Engineer: The target is the transcription elongation factor GreA/GreB C-terminal domain-containing protein from a Syntrophomonadaceae bacterium.
Target sequence: MSKKVTLSKFVFDRLSKHMEDFTDVQNKLLNDNEIVPATERKTHQEIFMQYINHLERLLKEAQITDSEDKSLPCVTLGSVVELENLENKRINKILVTYPTACSLVDKKIKVSSTSYNSPVGKALFLKKPGDTVEVIAPGGKFKYRIKSVDLMIS
Starting binder sequence: NRYLIYFVMDEIFLAQQRYQNEVDKIRKEVEDEEEAEERIEELEEEYKPIFHRLYLEYKRLLNQ

The predicted pose of the binder on its target:
Amino acid sequence: MSKKVTLSKFVFDRLSKHMEDFTDVQNKLLNDNEIVPATERKTHQEIFMQYINHLERLLKEAQITDSEDKSLPCVTLGSVVELENLENKRINKILVTYPTACSLVDKKIKVSSTSYNSPVGKALFLKKPGDTVEVIAPGGKFKYRIKSVDLMIS
Amino acid sequence: NRYLIYFVMDEIFLAQQRYQNEVDKIRKEVEDEEEAEERIEELEEEYKPIFHRLYLEYKRLLNQ
């Protein structure tokens, strides 16, 4: 039957612009060895191709509502993810993004940030609200439920 | 090297998560509040150098 996902017009427009701009973004990332080591370039290219293919299908098949709701159906680059820690039930928010040559991080970061390719961001990337994810890192194993995903303004 | 800042930020986030989990466990399992506070104080001292090292590395990467 229907697998259609609903997007607000606000989100649809922002994701469309993001996808139009992404070719330039990925070229800048892939051509800067300080951001993407040459030995990892192919892996990152494959990740970006999967991401763009996913966004294309989403935008093509989405049912658009007339609202300004910022909810996303999955974790995109530039999205803020609300995580419930399954051990203690505490809620945390984290921005999933990509590294850049320009300063994206400043002294007044109110929301934690992660990258699509670091352990936390990798576990979250393209996951959906309701999904349970597991982060395995030297500091331990952590289990979260994604409570919501919202587009970060701009 | 700039992508490394996010790996350090991940480590900070996860260290905070582990610390909070341990505090919550102590408060749930230790009924005597004075004993619980002693255990939490010991925990703080254990984590203090961990956070200090991570924040120094974070600051170093910001200044590159």
All the structures and outcomes we discuss are computed predictions, and none has been measured in an experiment.

Engineer: The first variant has leucine in place of Phe7, near the start of the binder's first helix, and arginine in place of Lys25, further along it. How does it fare?

Analyst: The pair is predicted to be neutral, so the starting design remains the best design so far. Phe7 packs against the target's Ser118 and Pro119, while Leu7 keeps only Pro119. Leucine is smaller but still hydrophobic, which probably preserves enough of the contact. Residue 25 has no steady target contact as either lysine or arginine, and both carry a positive charge.

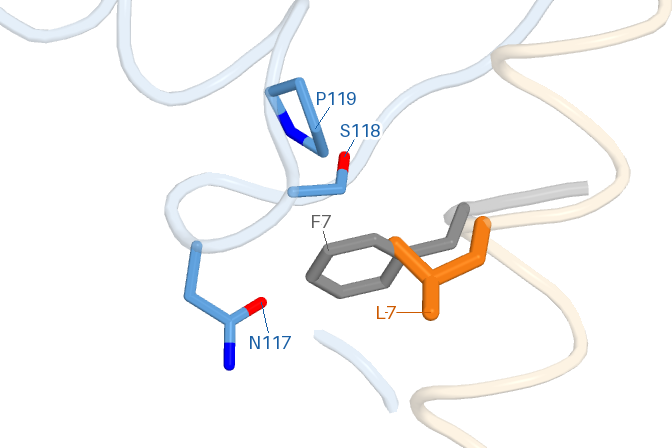
Leucine in place of Phe7, with the old side chain in gray, the new one in orange and the target's Asn117, Ser118 and Pro119 in blue. Only one of the repeated predictions is pictured each time, with dashes for its possible hydrogen bonds; the text goes by what most predictions agree on, which may be fewer bonds.

Engineer: Next, histidine in place of Leu14 and lysine in place of Gln17, both in the middle of the first helix.

Analyst: This variant is strongly disfavored by the calculation and is dropped. Leu14 sits among the target's Val120, Val135 and Phe142. Gln17 hydrogen-bonds to the target's Asn85 and Tyr144 and lies against Phe142 and Tyr144. The model finds no placement it trusts for the variant, so there are no new contacts to read. Polar histidine in a hydrophobic pocket is a plausible cause, but the two replacements came together and can't be separated.

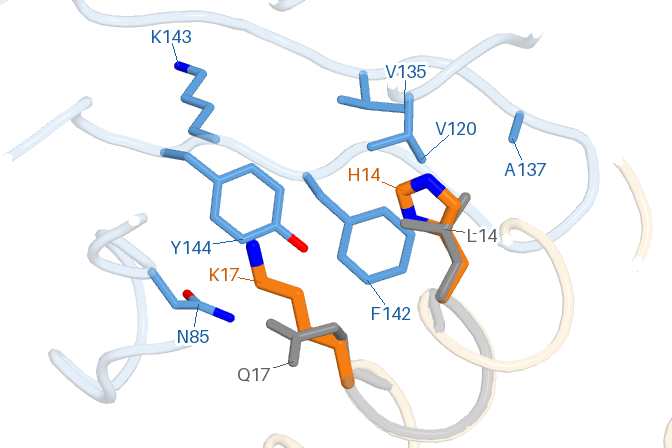
Histidine in place of Leu14 and lysine in place of Gln17, laid onto the earlier design's pose, near the target's Val120, Val135, Phe142 and Tyr144.

Engineer: What about proline in place of Tyr3, in the first turn of the helix, together with methionine in place of Leu14?

Analyst: It is predicted to be strongly deleterious, and the best design so far is unchanged. Tyr3 packs on the target's Ile35, Pro37 and Pro99, and Leu14 fills the pocket already described. Again no reliable pose emerges. Proline takes away the large aromatic ring, which may matter, whereas methionine is hydrophobic like leucine. The result still belongs to the pair.

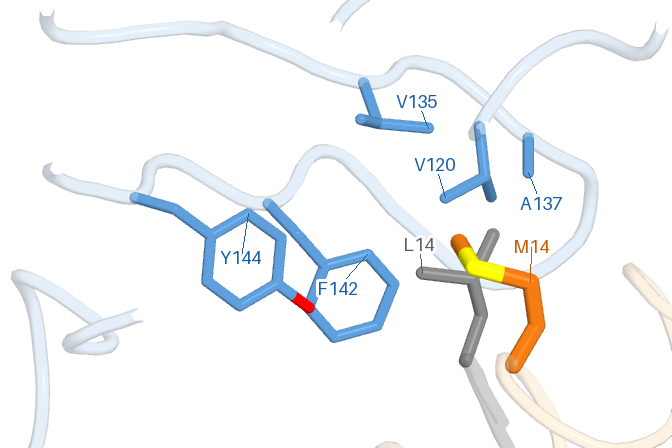
Methionine in place of Leu14, near the target's Val120, Val135, Ala137, Phe142 and Tyr144.

Engineer: Then methionine in place of Tyr3, with arginine in place of Leu14?

Analyst: The calculation disfavors this one heavily too, so it isn't carried forward. The contacts at stake are the same: Tyr3 on Ile35, Pro37 and Pro99, and Leu14 on Val120, Val135 and Phe142. The variant has no dependable pose. The likelier problem is arginine's charge among hydrophobic target residues, though no variant here tests methionine at position 3 alone.

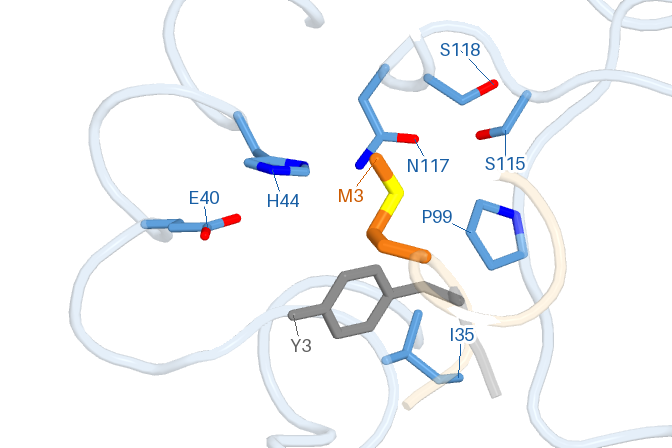
Methionine in place of Tyr3, laid onto the earlier design's pose, near the target's Ile35, Glu40, Pro99 and Asn117.

Engineer: Now a single replacement: glutamine in place of Phe13, midway along the first helix.

Analyst: Predicted to be deleterious, by a large margin, so Phe13 stays. Its ring packs on the target's Asn92 and Ile94. With glutamine the model no longer places the binder confidently. Since nothing else changed, the loss can be assigned to this position, and a polar side chain is probably a poor partner for Ile94.

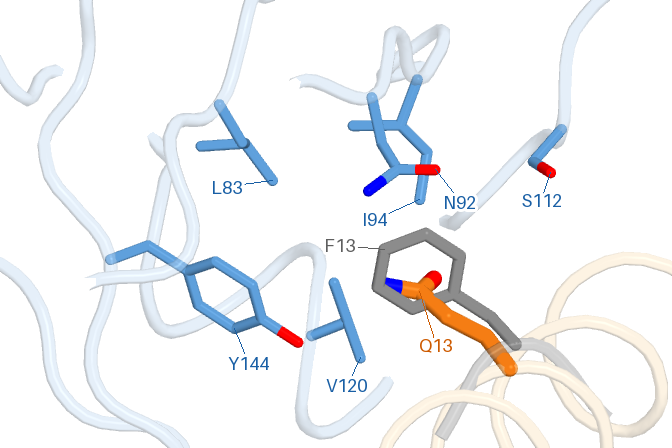
Glutamine in place of Phe13, laid onto the earlier design's pose, near the target's Leu83, Asn92 and Ile94.

Engineer: And serine in place of Phe13?

Analyst: Serine is also strongly disfavored, and the best design so far still has Phe13. The same packing on Asn92 and Ile94 is at risk, and once more no trustworthy pose is found. Serine is both small and polar, so it likely can't replace the hydrophobic surface of phenylalanine.

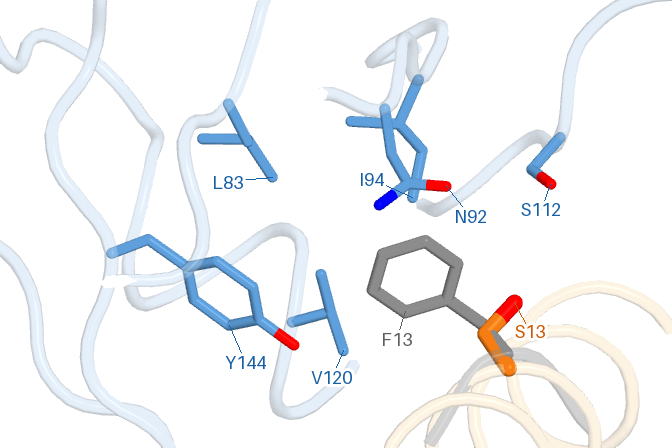
Serine in place of Phe13, laid onto the earlier design's pose, near the target's Leu83, Asn92 and Ile94.

Engineer: The next variant has serine in place of Asn1, in the loop before the first helix, and asparagine in place of Gln17.

Analyst: This pair is favored by the calculation, and the variant becomes the best design so far. Asn1 bonds to the target's Glu34 through its own backbone; Ser1 instead uses its side chain to reach the backbone of Glu34. The shorter Asn17 gives up the hydrogen bond to Asn85 and the packing on Phe142, but keeps both its hydrogen bond to Tyr144 and its packing there. Elsewhere, Phe13 now also touches Leu83, and Arg18 touches Gly139. These shifts don't clearly explain the gain, and neither replacement can claim it alone.

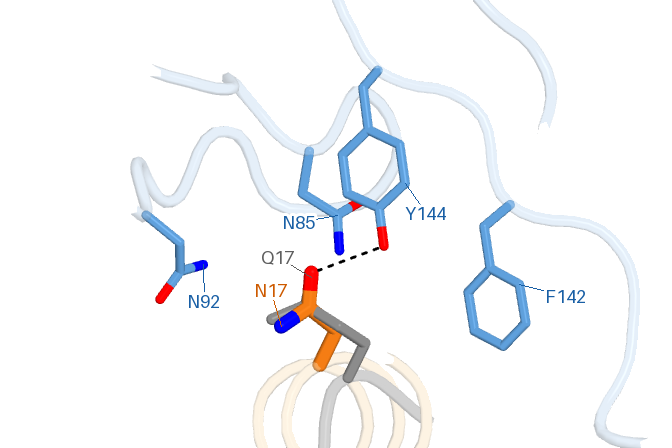
Asparagine in place of Gln17, near the target's Asn85, Asn92, Phe142 and Tyr144.

Engineer: On that background, glutamate in place of Asp10, in the first helix?

Analyst: It is predicted to be strongly deleterious, so Asp10 is kept. The Asp10 side chain hydrogen-bonds to the target's Thr114 and Ser118 and to the backbone of Val120, and it also packs on Val120. Glutamate has the same charge but is longer, and the model loses its confident pose. The extra length probably doesn't suit this closely held site.

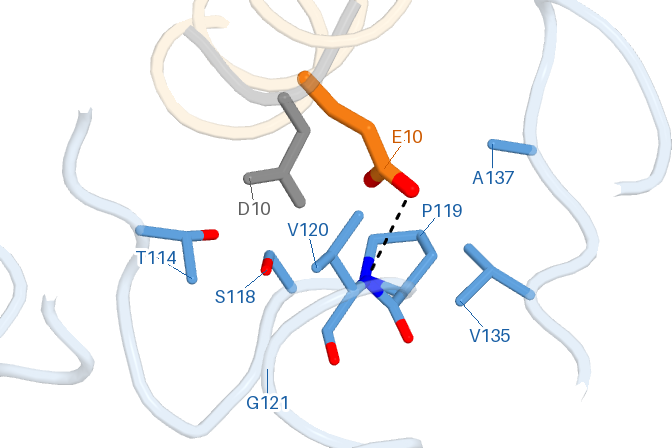
Glutamate in place of Asp10, near the target's Thr114, Ser118, Pro119 and Val120.

Engineer: How about serine in place of Tyr6 and tyrosine in place of Gln20, both in the first helix?

Analyst: Together they are predicted to be beneficial, and this variant takes over as the best design so far. Tyr6 spreads over the target's Thr97, Pro99, Ser113, Thr114 and Ser115. Ser6 keeps only Ser115, but adds a hydrogen bond to Ser118. Residue 20 packs on Arg90 before and after; an aromatic ring may suit that positively charged side chain better than glutamine does. Nearby, Tyr3 gains a backbone-to-backbone hydrogen bond with Glu34 but leaves Pro99, and Asn17 now packs on Phe142. The credit stays shared.

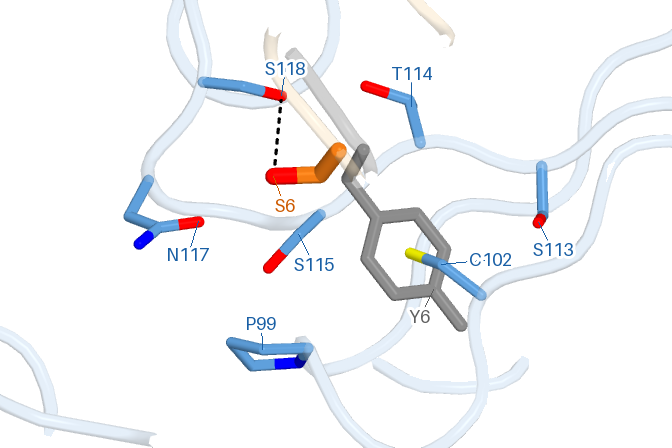
Serine in place of Tyr6, near the target's Pro99, Ser113, Thr114, Ser115 and Ser118.

Engineer: Then methionine in place of Asn21, towards the far end of the first helix.

Analyst: The calculation favors it, and it becomes the best design so far. Asn21 hydrogen-bonds to the target's Asn85, Glu87 and Asn88. Met21 gives up those bonds and packs on Asn85, Glu87 and Phe142 instead. Phe13 loses a contact with Val120. As the only replacement, methionine earns the predicted gain, perhaps because its hydrophobic side chain can use Phe142.

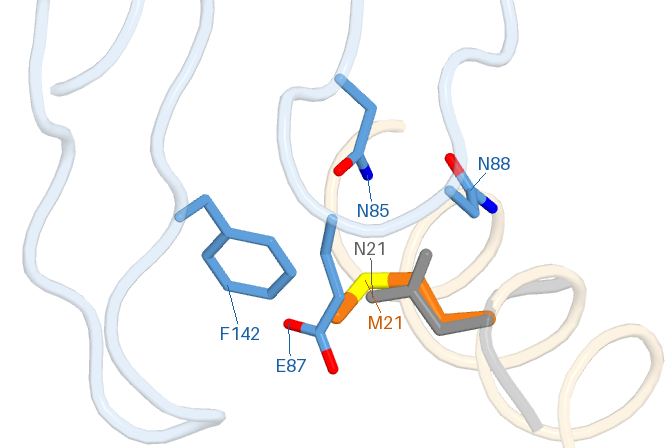
Methionine in place of Asn21, near the target's Asn85, Glu87, Asn88 and Phe142.

Engineer: Lysine in place of Arg2, at the start of the helix?

Analyst: No real change: it is predicted to be neutral, and Arg2 remains in the best design so far. Either residue makes the same backbone-to-backbone hydrogen bond with the target's Glu34. That bond doesn't depend on the side chain, and both side chains are positively charged, which fits the result. Ser6 loses its hydrogen bond to Ser118, without a visible penalty overall.

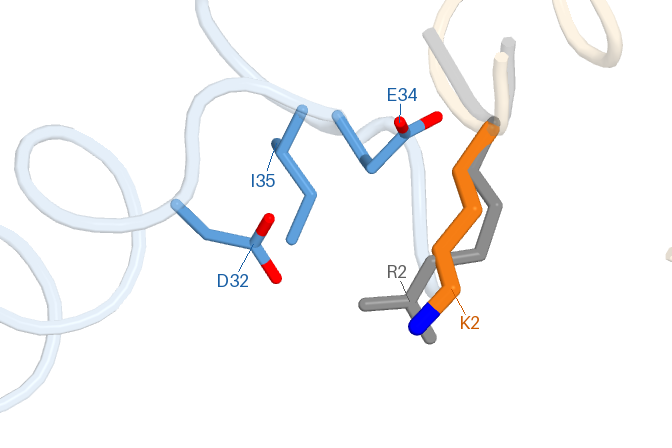
Lysine in place of Arg2, near the target's Asp32, Glu34 and Ile35.

Engineer: Next, phenylalanine in place of Leu14, plus phenylalanine in place of Tyr58, in the second helix.

Analyst: The pair is strongly disfavored, so neither is carried forward. Phe14 still packs on Val120, Val135 and Phe142, and adds Ala137. At position 58, tyrosine hydrogen-bonds to the backbone of the target's Leu104 and packs on that residue; phenylalanine loses both and touches Ser103 instead. The missing hydroxyl is a likely contributor. Ser6 also loses its bond to Ser118, and Met9 its contact with Ser113.

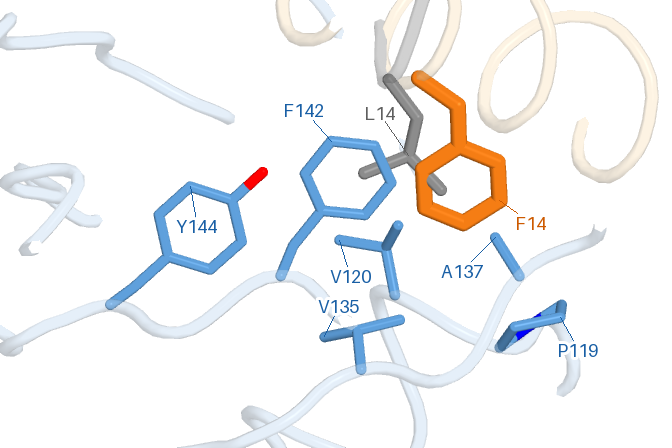
Phenylalanine in place of Leu14, near the target's Val120, Val135, Ala137 and Phe142.

Engineer: And glutamine in place of Leu14, by itself?

Analyst: Predicted to be deleterious, and severely so; Leu14 stays. The leucine's packing on Val120, Val135 and Phe142 is what glutamine would have to replace, and the model finds no confident pose with it. Here the effect belongs to position 14 alone. A polar side chain is probably a poor match for this hydrophobic pocket.

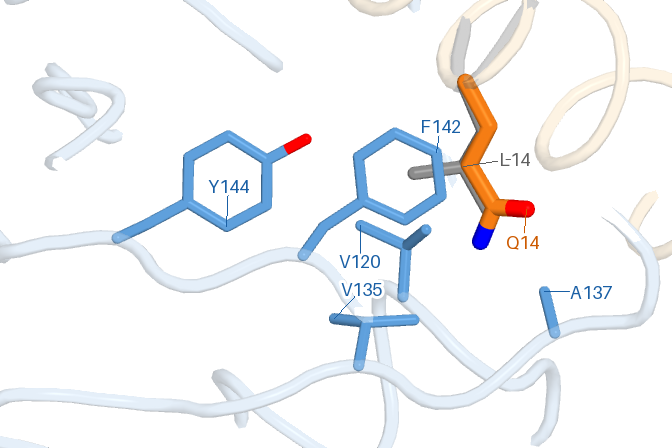
Glutamine in place of Leu14, laid onto the earlier design's pose, near the target's Val120, Val135, Ala137 and Phe142.

Engineer: What does phenylalanine in place of Tyr58 do on its own?

Analyst: It is heavily disfavored by the calculation, and the best design so far keeps Tyr58. Phenylalanine retains the ring but lacks the hydroxyl, so the side chain can't make the hydrogen bond to the backbone of Leu104. That is the probable reason, although no reliable pose exists to confirm it. This replacement alone is enough for a large predicted loss, so the earlier pair says little about phenylalanine at position 14.

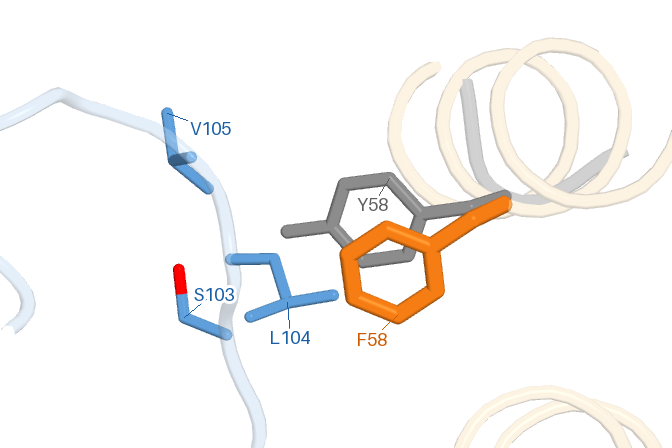
Phenylalanine in place of Tyr58, laid onto the earlier design's pose, near the target's Ser103, Leu104 and Val105.

Engineer: Lysine in place of Phe7, with leucine in place of Tyr58?

Analyst: This variant is predicted to be strongly deleterious and goes no further. Phe7 packs on Ser118 and Pro119, and Tyr58 holds Leu104; with both replaced, the pose is no longer dependable. Leucine, like phenylalanine, has no hydroxyl for the bond to Leu104, which may account for much of the loss. Lysine's own effect remains unknown.

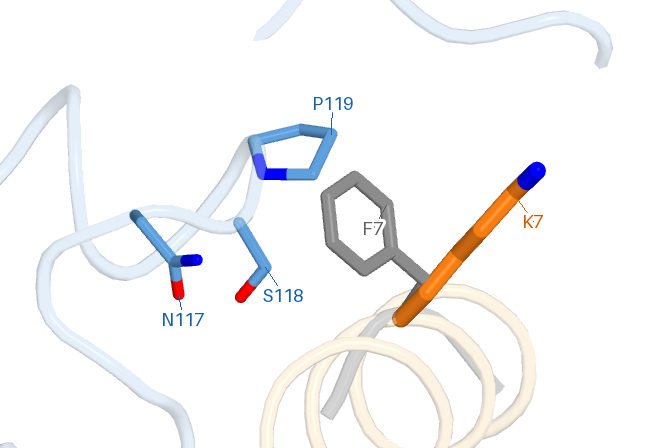
Lysine in place of Phe7, laid onto the earlier design's pose, near the target's Asn117, Ser118 and Pro119.

Engineer: Now asparagine in place of Met9 and glycine in place of Arg18, both in the first helix.

Analyst: The pair is predicted to be beneficial, and it gives the new best design so far. Met9 packs on the target's Cys102, Ser103, Leu104 and Ser113. Asn9 swaps that packing for side-chain hydrogen bonds to the backbones of Ser103 and Ser113, a reasonable role for a polar residue. Arg18 had a side-chain hydrogen bond to the backbone of Gly139 and packed on Phe142; Gly18 has little more than a slight touch on Phe142. Tyr3 also gains a hydrogen bond to Glu40, Ser6 packs on Thr114, and Ile12 on Leu104. The two replacements aren't separated.

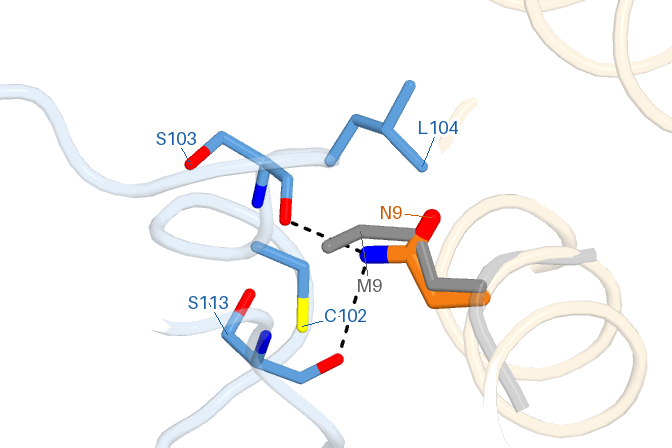
Asparagine in place of Met9, near the target's Cys102, Ser103, Leu104 and Ser113.

Engineer: And serine in place of Glu11, in the same helix?

Analyst: It is predicted to be neutral, and the best design so far stands. Neither glutamate nor serine has a steady contact with the target, which fits the absence of any clear effect.

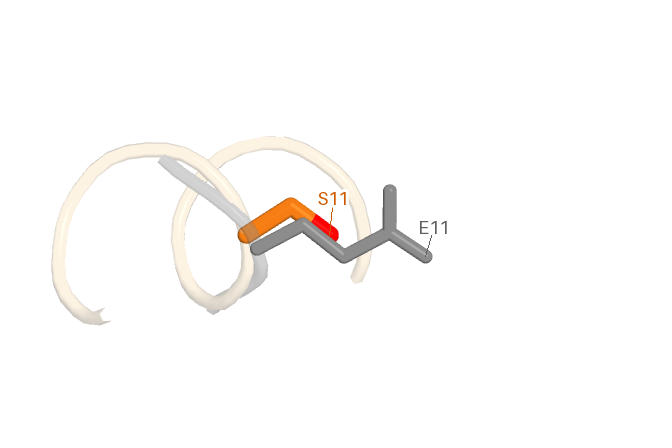
Serine in place of Glu11, with no target residue close enough to be drawn.

Engineer: That was the last variant. Which design ends up best overall?

Analyst: The one with asparagine at position 9 and glycine at 18, which also carries Ser1, Ser6, Asn17, Tyr20 and Met21. The calculation favors it over the starting design by a large margin, with a confident predicted interface.
Final binder sequence: SRYLISFVNDEIFLAQNGYYMEVDKIRKEVEDEEEAEERIEELEEEYKPIFHRLYLEYKRLLNQ

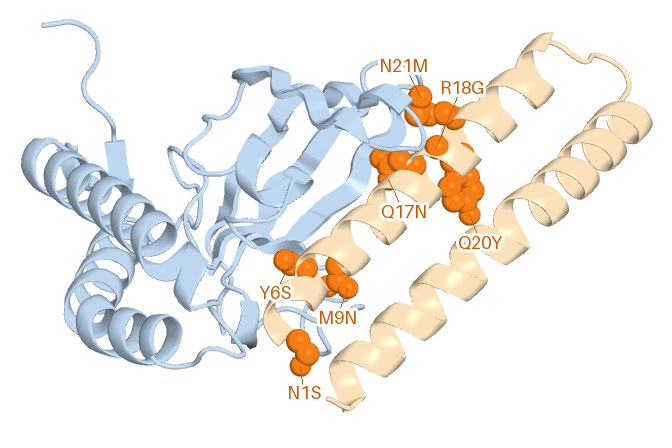
The whole final complex, with the target in pale blue, the binder in pale orange and the side chains that differ from the start as orange spheres.

Engineer: So what does this target want from a binder?

Analyst: The predictions favor a first helix with a hydrophobic core. Phe13 serves the target's Leu83, Asn92 and Ile94, and both polar replacements there fail. Leu14 serves Val120, Val135 and Phe142. Glutamine alone fails at that position; histidine, arginine, methionine and phenylalanine appear only in disfavored pairs, so their own effects are less certain. Methionine at 21 is favored over asparagine.

Precise polar contacts matter as well. Position 10 wants aspartate, not the longer glutamate, for Thr114, Ser118 and the backbone of Val120. Position 58 wants tyrosine, with its hydroxyl, for the backbone of Leu104. Asparagine at 9, serine at 1 and 6, asparagine at 17 and tyrosine at 20 all arrived in favored pairs, so they are sensible choices whose separate worth is unproven.

Tyr3 makes broad contacts, but its replacements were only tried alongside changes at 14. Position 7 appears to tolerate leucine; lysine there is unresolved. Asp24 forms a salt bridge with Arg90 and was never varied, so keeping it is the cautious choice. Positions 2, 11 and 25 look open to similar small changes. Above all, the predictions advise against polar side chains at 13 and 14, and against losing the exact length at 10 or the hydroxyl at 58.